The target is a glutaredoxin-like protein from Strongyloidea, possibly a single domain of it: MLCLSRAQTITSPLLGRFLSSPFLQYSTGSQKVFTLYTTENCGLCAYFKNRLDAYRSTKKPDWSYVEKDLKTSPKEIFEKYKHDVPVLLYEDKLLLKHKFSGNRLEDRLLDIFPK

The starting design is a 64-residue minibinder: MSEDEFVRLMWKHEGWFEYDSEEEIRQALAAGERGAIRAELKVIYQFANPEEKPDFRRLIEALA

Folding the sequences together gives this model.
């Protein structure tokens, strides 16, 4: 019984040669996209991303993110954030840096996006 | 290692933890959170760069 239930309205019944893996992320509507800047050989970045991915898997928020290597980013971006990785941004607004905390992220998002 | 040394070594690596000060680390120890801290350190150890691993190993062993 696993899987569960609700029907798995997931993709199970779908079949065919469209076994895309990884599946396209089902993006719906206007979704905010955050940017995570990291660098190579950064254990703290890997830990931050691990916690961010766990948060997203559990809370299933309506935003997504892309990861970008700071070292290969435009020079203006590199100079602005070179001391802040791992850093999570929305546009030019700082969401979190260094430490991942779901509570602090949620508090920051409430400050930025009016209810 | 002494509690003071433990707290300073944790704070040297404060970016890995959700503490905002050395005092918060002391408060967690006083509240009996050693097991939870040790478990978190074991996870952190797996992500840490090689040059950071010795410090995290010392912290884990101090909480054994």

The target site combines helical residues (Gly43, Leu44, Ala46, Tyr47, Asn50, Arg51 and Arg104) with loop residues (Asn41, Cys42 and His98 to Ser101). Every structure and binding outcome here comes from computation, not from experiment. Each candidate makes one replacement in the reference, the best binder so far, which is initially the starting design.

Problem. How does E14L, in the binder's first helix, affect binding?

Solution. It is predicted to diminish binding sharply. Glu14 forms a salt bridge with target Lys99, whereas uncharged leucine finds no steady contact. Binder Asn49 also loses its hydrogen bond to the backbone of target Gly43, so the cost may extend beyond the charge pair.

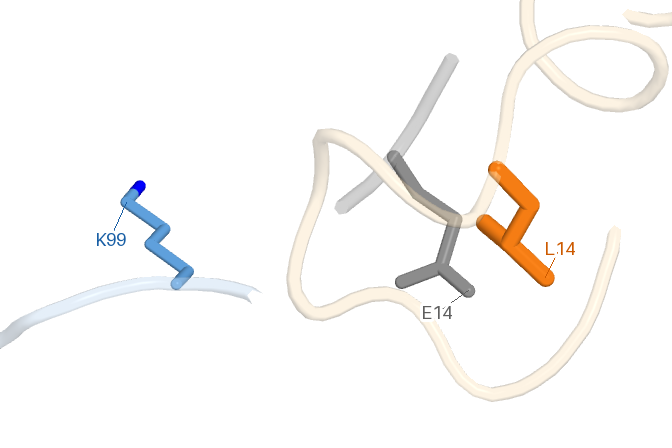
E14L beside target Lys99, with the old side chain gray, the new one orange and the target blue. Here and below, any dashes link polar atoms that lie close in one sampled model; the description keeps to bonds found in a majority of the models.

Problem. What follows from I44W in the binder's third helix?

Solution. Predicted binding is greatly diminished. Ile44 rests against target Tyr47, but with tryptophan the binder cannot be placed reliably. The double ring is probably too bulky for the space beside that tyrosine.

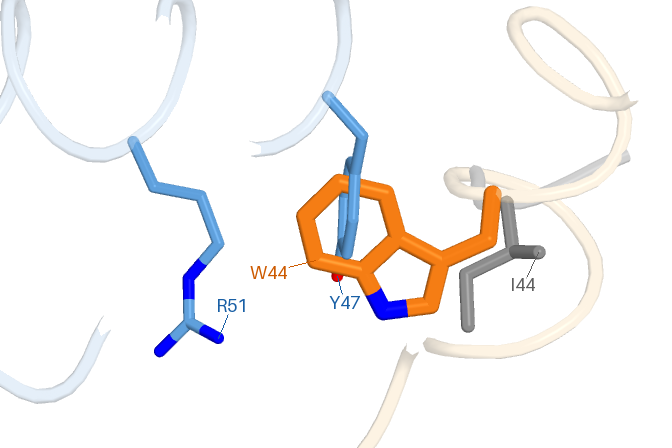
I44W laid onto the earlier pose, with target Tyr47 and Arg51.

Problem. How does a candidate with D20W, in the loop after the first helix, fare?

Solution. This replacement is expected to diminish binding severely. Aspartate pairs with target Arg104, while the tryptophan candidate has no dependable pose. Lost charge, added bulk or both could be responsible.

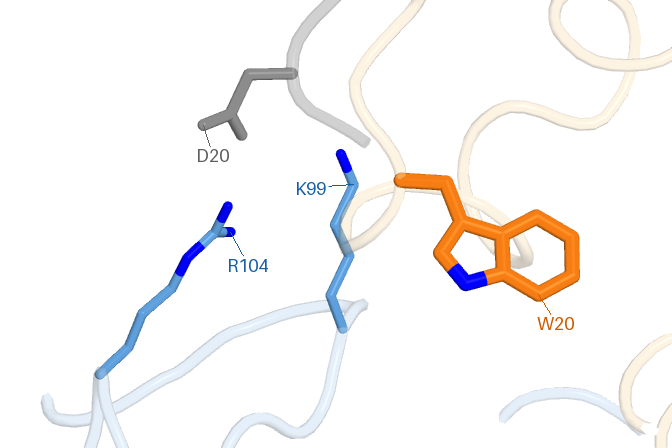
D20W superimposed on the earlier pose, near target Lys99 and Arg104.

Problem. In the same binder loop, what does E18Q do?

Solution. It is predicted to boost binding, and this candidate becomes the reference. Glu18 forms a salt bridge with target Arg51, lies against Ser101 and has a backbone hydrogen bond with Arg104. Gln18 exchanges these for a hydrogen bond to the backbone of target Phe100. An amide can donate a hydrogen bond where a carboxylate cannot, which may seat the binder better against the target loop.

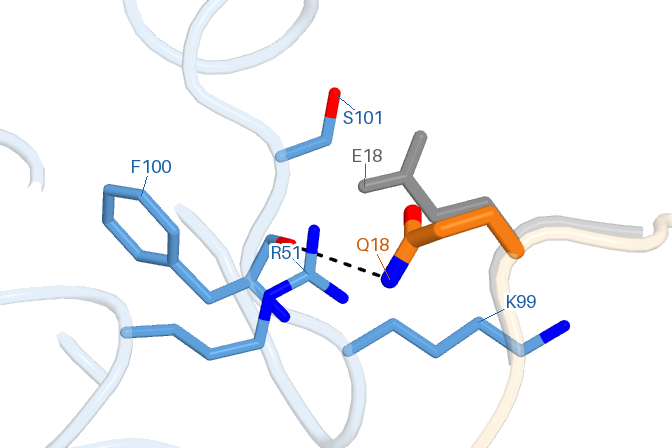
E18Q among target Arg51, Lys99, Phe100 and Ser101.

Problem. What is the effect of F47N in the binder's third helix?

Solution. Modelled binding diminishes steeply. Binder Phe47 lies across target Ala46, Tyr47 and Asn50, and with asparagine the binding mode becomes uncertain. A small polar amide presumably cannot cover this helical surface as the ring does.

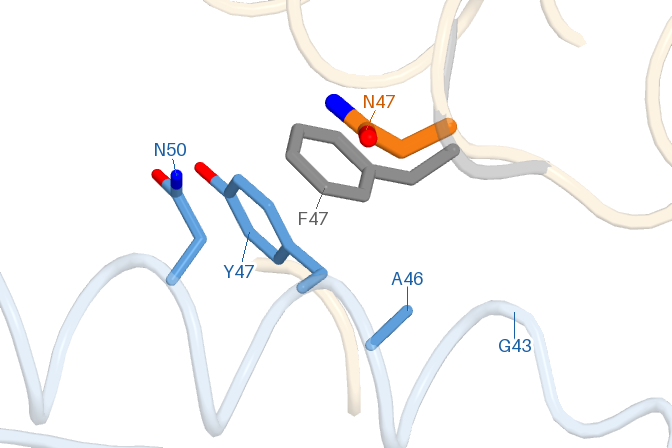
F47N laid onto the earlier pose, with target Gly43, Ala46, Tyr47 and Asn50.

Problem. How does the loop replacement F17R compare with the reference?

Solution. It is predicted to diminish binding greatly. Phe17 only grazes target Lys99, yet arginine leaves the binder without a reliable placement. So slight a contact explains little, though a positive charge may be unwelcome near the target's Lys97 and Lys99.

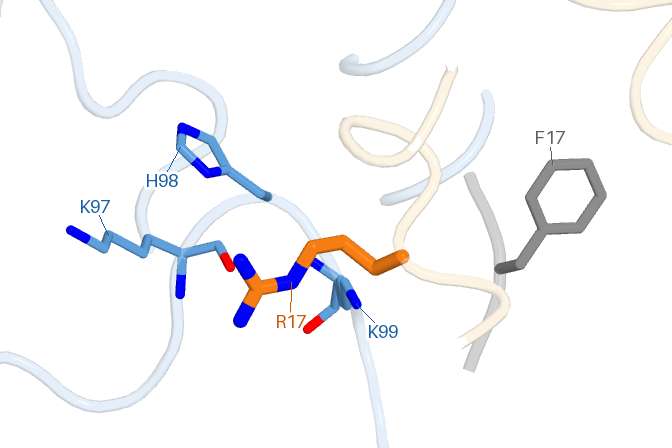
F17R superimposed on the earlier pose, beside target Lys97, His98 and Lys99.

Problem. What happens with E14A in the first helix?

Solution. Binding is expected to diminish sharply. Alanine gives up the salt bridge and merely brushes target Lys99. Binder Val43 gains packing against target Tyr47, but binder Asn49 loses its hydrogen bonds to the target backbone at Asn41 and Gly43. Since both leucine and alanine fare poorly, glutamate's charge or polarity seems to matter more than size.

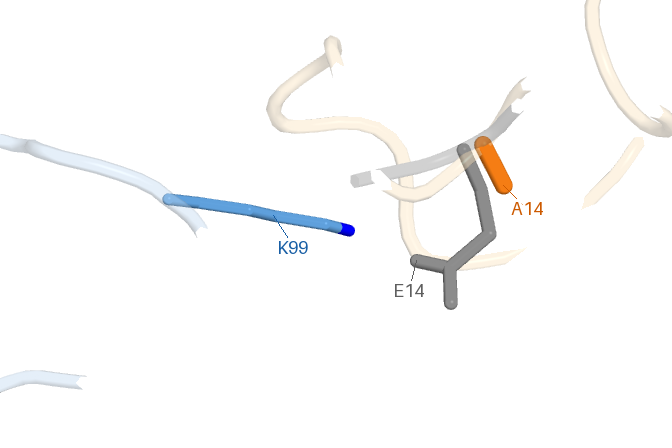
E14A next to target Lys99.

Problem. How does the loop respond to D20Y?

Solution. The replacement is predicted to diminish binding heavily. Tyrosine cannot reproduce the salt bridge to target Arg104, and no trustworthy pose emerges. Together with the tryptophan result, this suggests a preference for a small acidic residue, without separating size from charge.

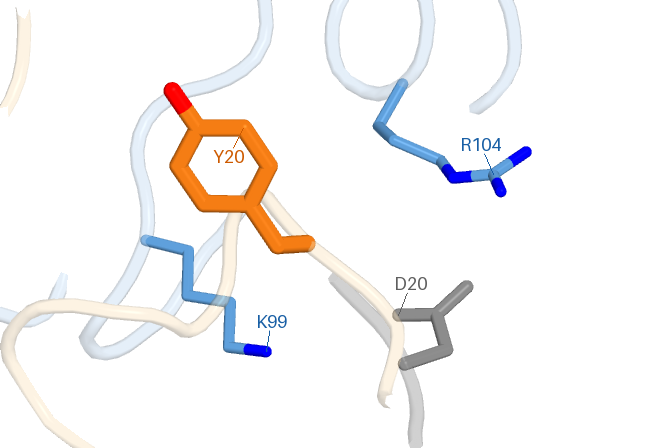
D20Y laid onto the earlier pose, with target Lys99 and Arg104.

Problem. What does W16Y, in the first helix, do to binding?

Solution. A boost is predicted, and Tyr16 joins Gln18 in the reference. Like tryptophan, tyrosine nestles against target Gly43, Leu44 and Tyr47, but it adds a hydrogen bond to the Leu44 backbone. Binder Glu14 and Phe17 also gain backbone hydrogen bonds with target Lys99. The smaller ring and its hydroxyl plausibly preserve the packing while letting neighboring residues settle closer.

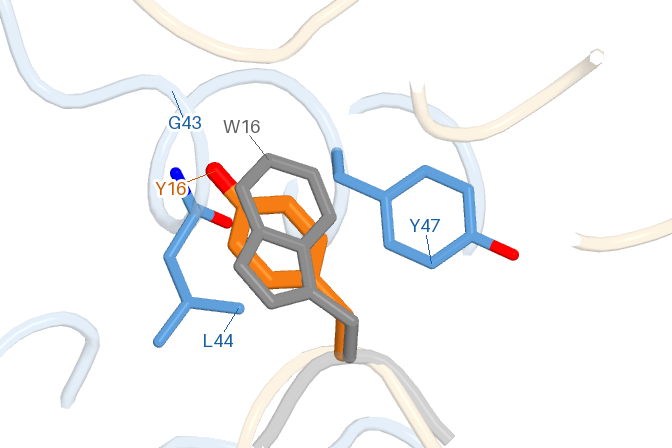
W16Y against target Gly43, Leu44 and Tyr47.

Problem. One position earlier in that helix, how does G15N fare?

Solution. It is predicted to boost binding and is carried into the reference. Glycine, lacking a side chain, only skims target Leu44, His98 and Lys99, whereas asparagine packs against Leu44 and His98. Filling this space apparently outweighs the loss of binder Glu14's backbone hydrogen bond to Lys99.

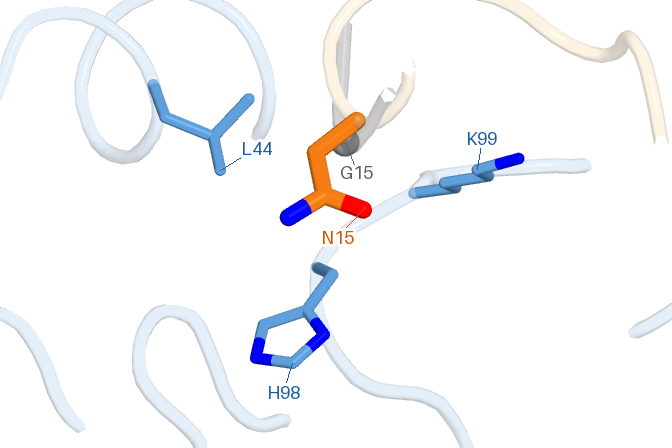
G15N with target Leu44, His98 and Lys99.

Problem. What is the result of F17I in the binder loop?

Solution. Predicted binding is essentially unchanged, so the reference keeps Phe17. Either residue hydrogen-bonds to target Lys99 through its backbone, which needs no aromatic ring. Elsewhere, binder Glu14 trades its salt bridge with Lys99 for a backbone hydrogen bond, binder Asp20 pairs with that lysine, and binder Gln18 meets target Arg51. These shifts may offset one another. Position 17 seems to accept another hydrophobic residue much more readily than arginine.

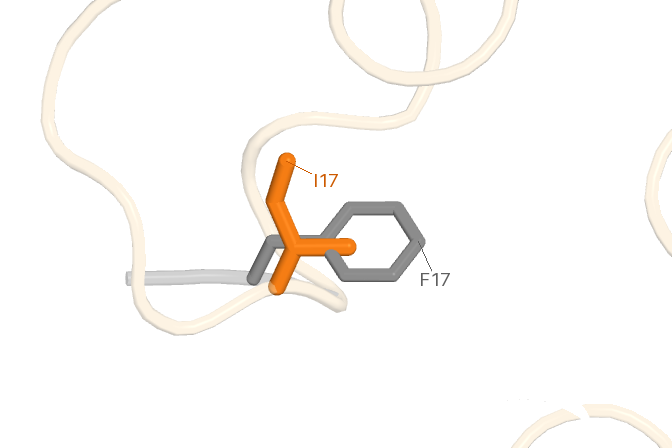
F17I, with no target residue near enough to be drawn.

Problem. How does N49L, in the loop after the third helix, compare?

Solution. Binding is expected to hold steady, and Asn49 stays. Asparagine touches target Cys42 and hydrogen-bonds to the Gly43 backbone, while leucine lies against target Asn41, Cys42 and Gly43. Broader packing may compensate for the missing hydrogen bond.

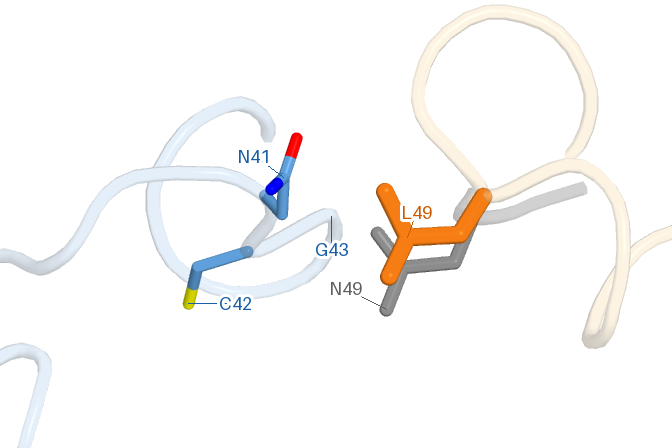
N49L beside target Asn41, Cys42 and Gly43.

Problem. What follows from N15Y in the first helix?

Solution. Little change in binding is predicted, and the reference retains Asn15. Tyrosine keeps the packing against target Leu44 and His98 and extends it to Lys99, but binder Glu14 loses its salt bridge to that lysine. The gain and loss may cancel, suggesting that the bridge is dispensable when other contacts engage Lys99.

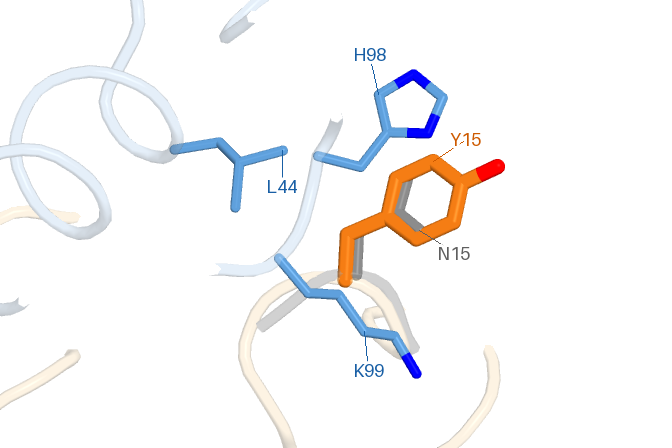
N15Y among target Leu44, His98 and Lys99.

Problem. How does a candidate with V43K in the third helix fare?

Solution. Modelled binding stays about level, so the replacement is not kept. Val43 scarcely reaches target Tyr47 in the reference, whereas the longer lysine lies against it. The contacts do not explain why this brings no benefit.

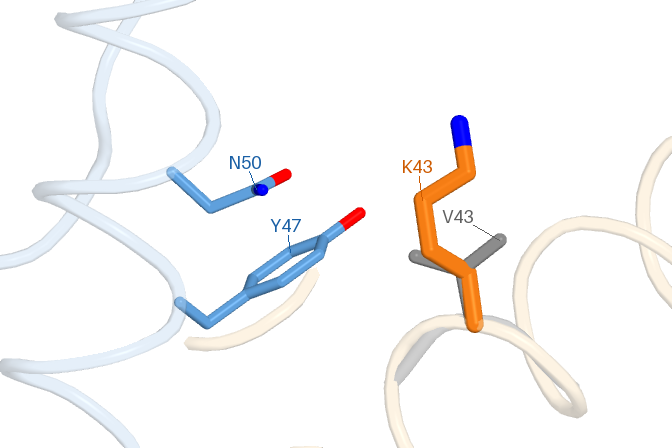
V43K near target Tyr47 and Asn50.

Problem. What effect does the loop replacement Y19I have?

Solution. It is predicted to diminish binding. Position 19 keeps its backbone hydrogen bond to target Lys99, but binder Phe17 loses its own. Tyrosine may support the loop's shape in a way that isoleucine, which branches close to the backbone, does not.

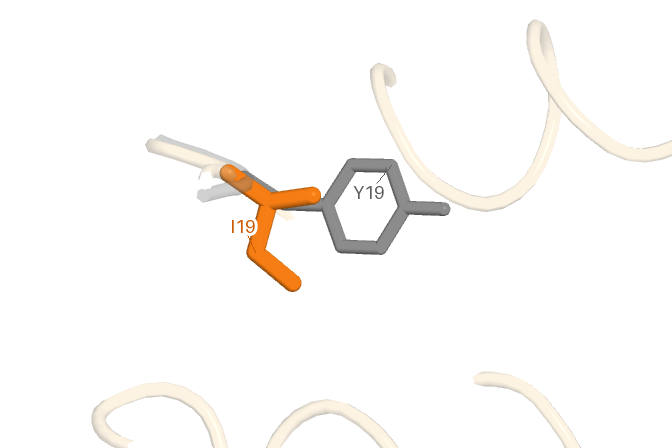
Y19I, with no target residue close enough to appear.

Problem. What does Y16A do in the first helix?

Solution. Computed binding diminishes drastically, and the binder has no convincing pose. Alanine lacks both the ring that covers target Gly43, Leu44 and Tyr47 and the hydroxyl that can bond to the Leu44 backbone. As tryptophan also supports a bound pose, aromatic packing here is probably an anchor.

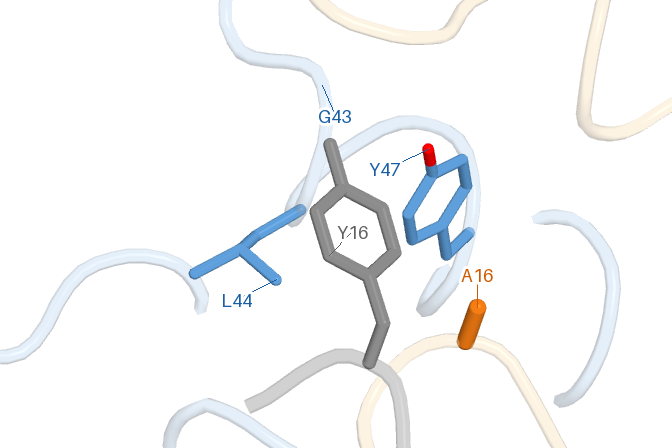
Y16A with target Gly43, Leu44 and Tyr47.

Problem. How does N15S, in the same helix, compare with the reference?

Solution. It is expected to diminish binding greatly. Asparagine's packing against target Leu44 and His98 gives way to a hydrogen bond between the backbones of Ser15 and target Lys99. Serine, like glycine, seems too small to fill the space that asparagine and tyrosine reach.

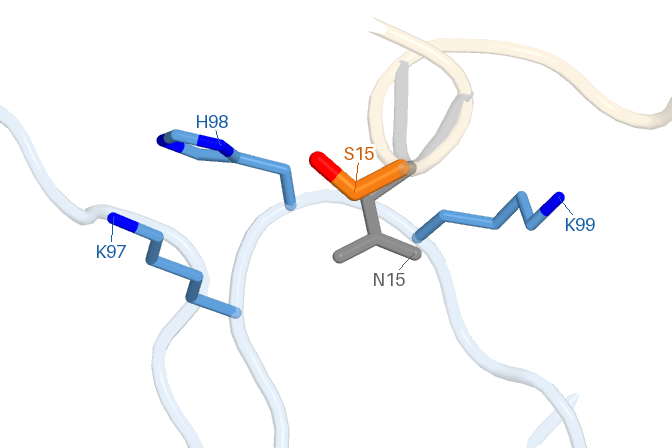
N15S with the old binder laid onto the new pose, near target Lys97, His98 and Lys99.

The best design overall carries G15N, W16Y and E18Q, which together are predicted to boost binding greatly over the start, and its interface is modelled with confidence. Its sequence is: MSEDEFVRLMWKHENYFQYDSEEEIRQALAAGERGAIRAELKVIYQFANPEEKPDFRRLIEALA

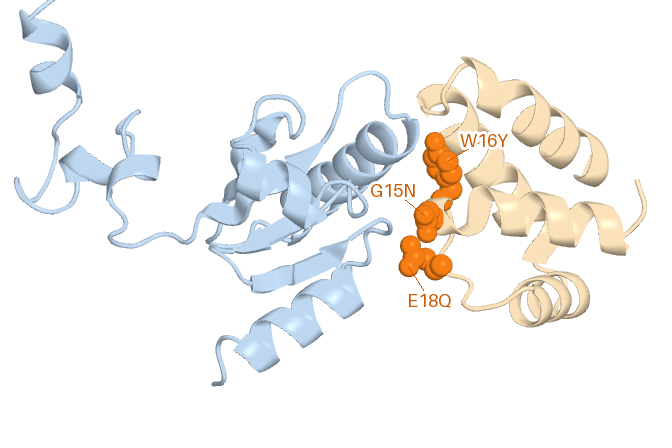
The whole final complex, with the target pale blue, the binder pale orange and the side chains that differ from the start as orange spheres.

The predictions favor a binder that covers the target helix around Tyr47 while hydrogen-bonding along the loop around Lys99. Against the helix, they favor an aromatic residue at binder position 16, preferably tyrosine, together with Phe47 and a compact hydrophobic Ile44. Binder Glu40 also hydrogen-bonds to target Tyr47, though no candidate tests it. Position 15 does best with a side chain large enough to reach target Leu44 and His98, such as asparagine or tyrosine.

Along the target loop, the favored arrangement has binder Gln18 bonding to the Phe100 backbone, while a hydrophobic residue at 17 and tyrosine at 19 offer their backbones to Lys99. The binder's acidic Glu14 and Asp20 complement target Lys99 and Arg104. Positions 43 and 49 allow some freedom, accepting lysine and leucine respectively. The predictions advise against very small residues at 15 or 16, a small polar one at 47, tryptophan at 44, arginine at 17, isoleucine at 19, and nonpolar or aromatic replacements for the acids at 14 and 20.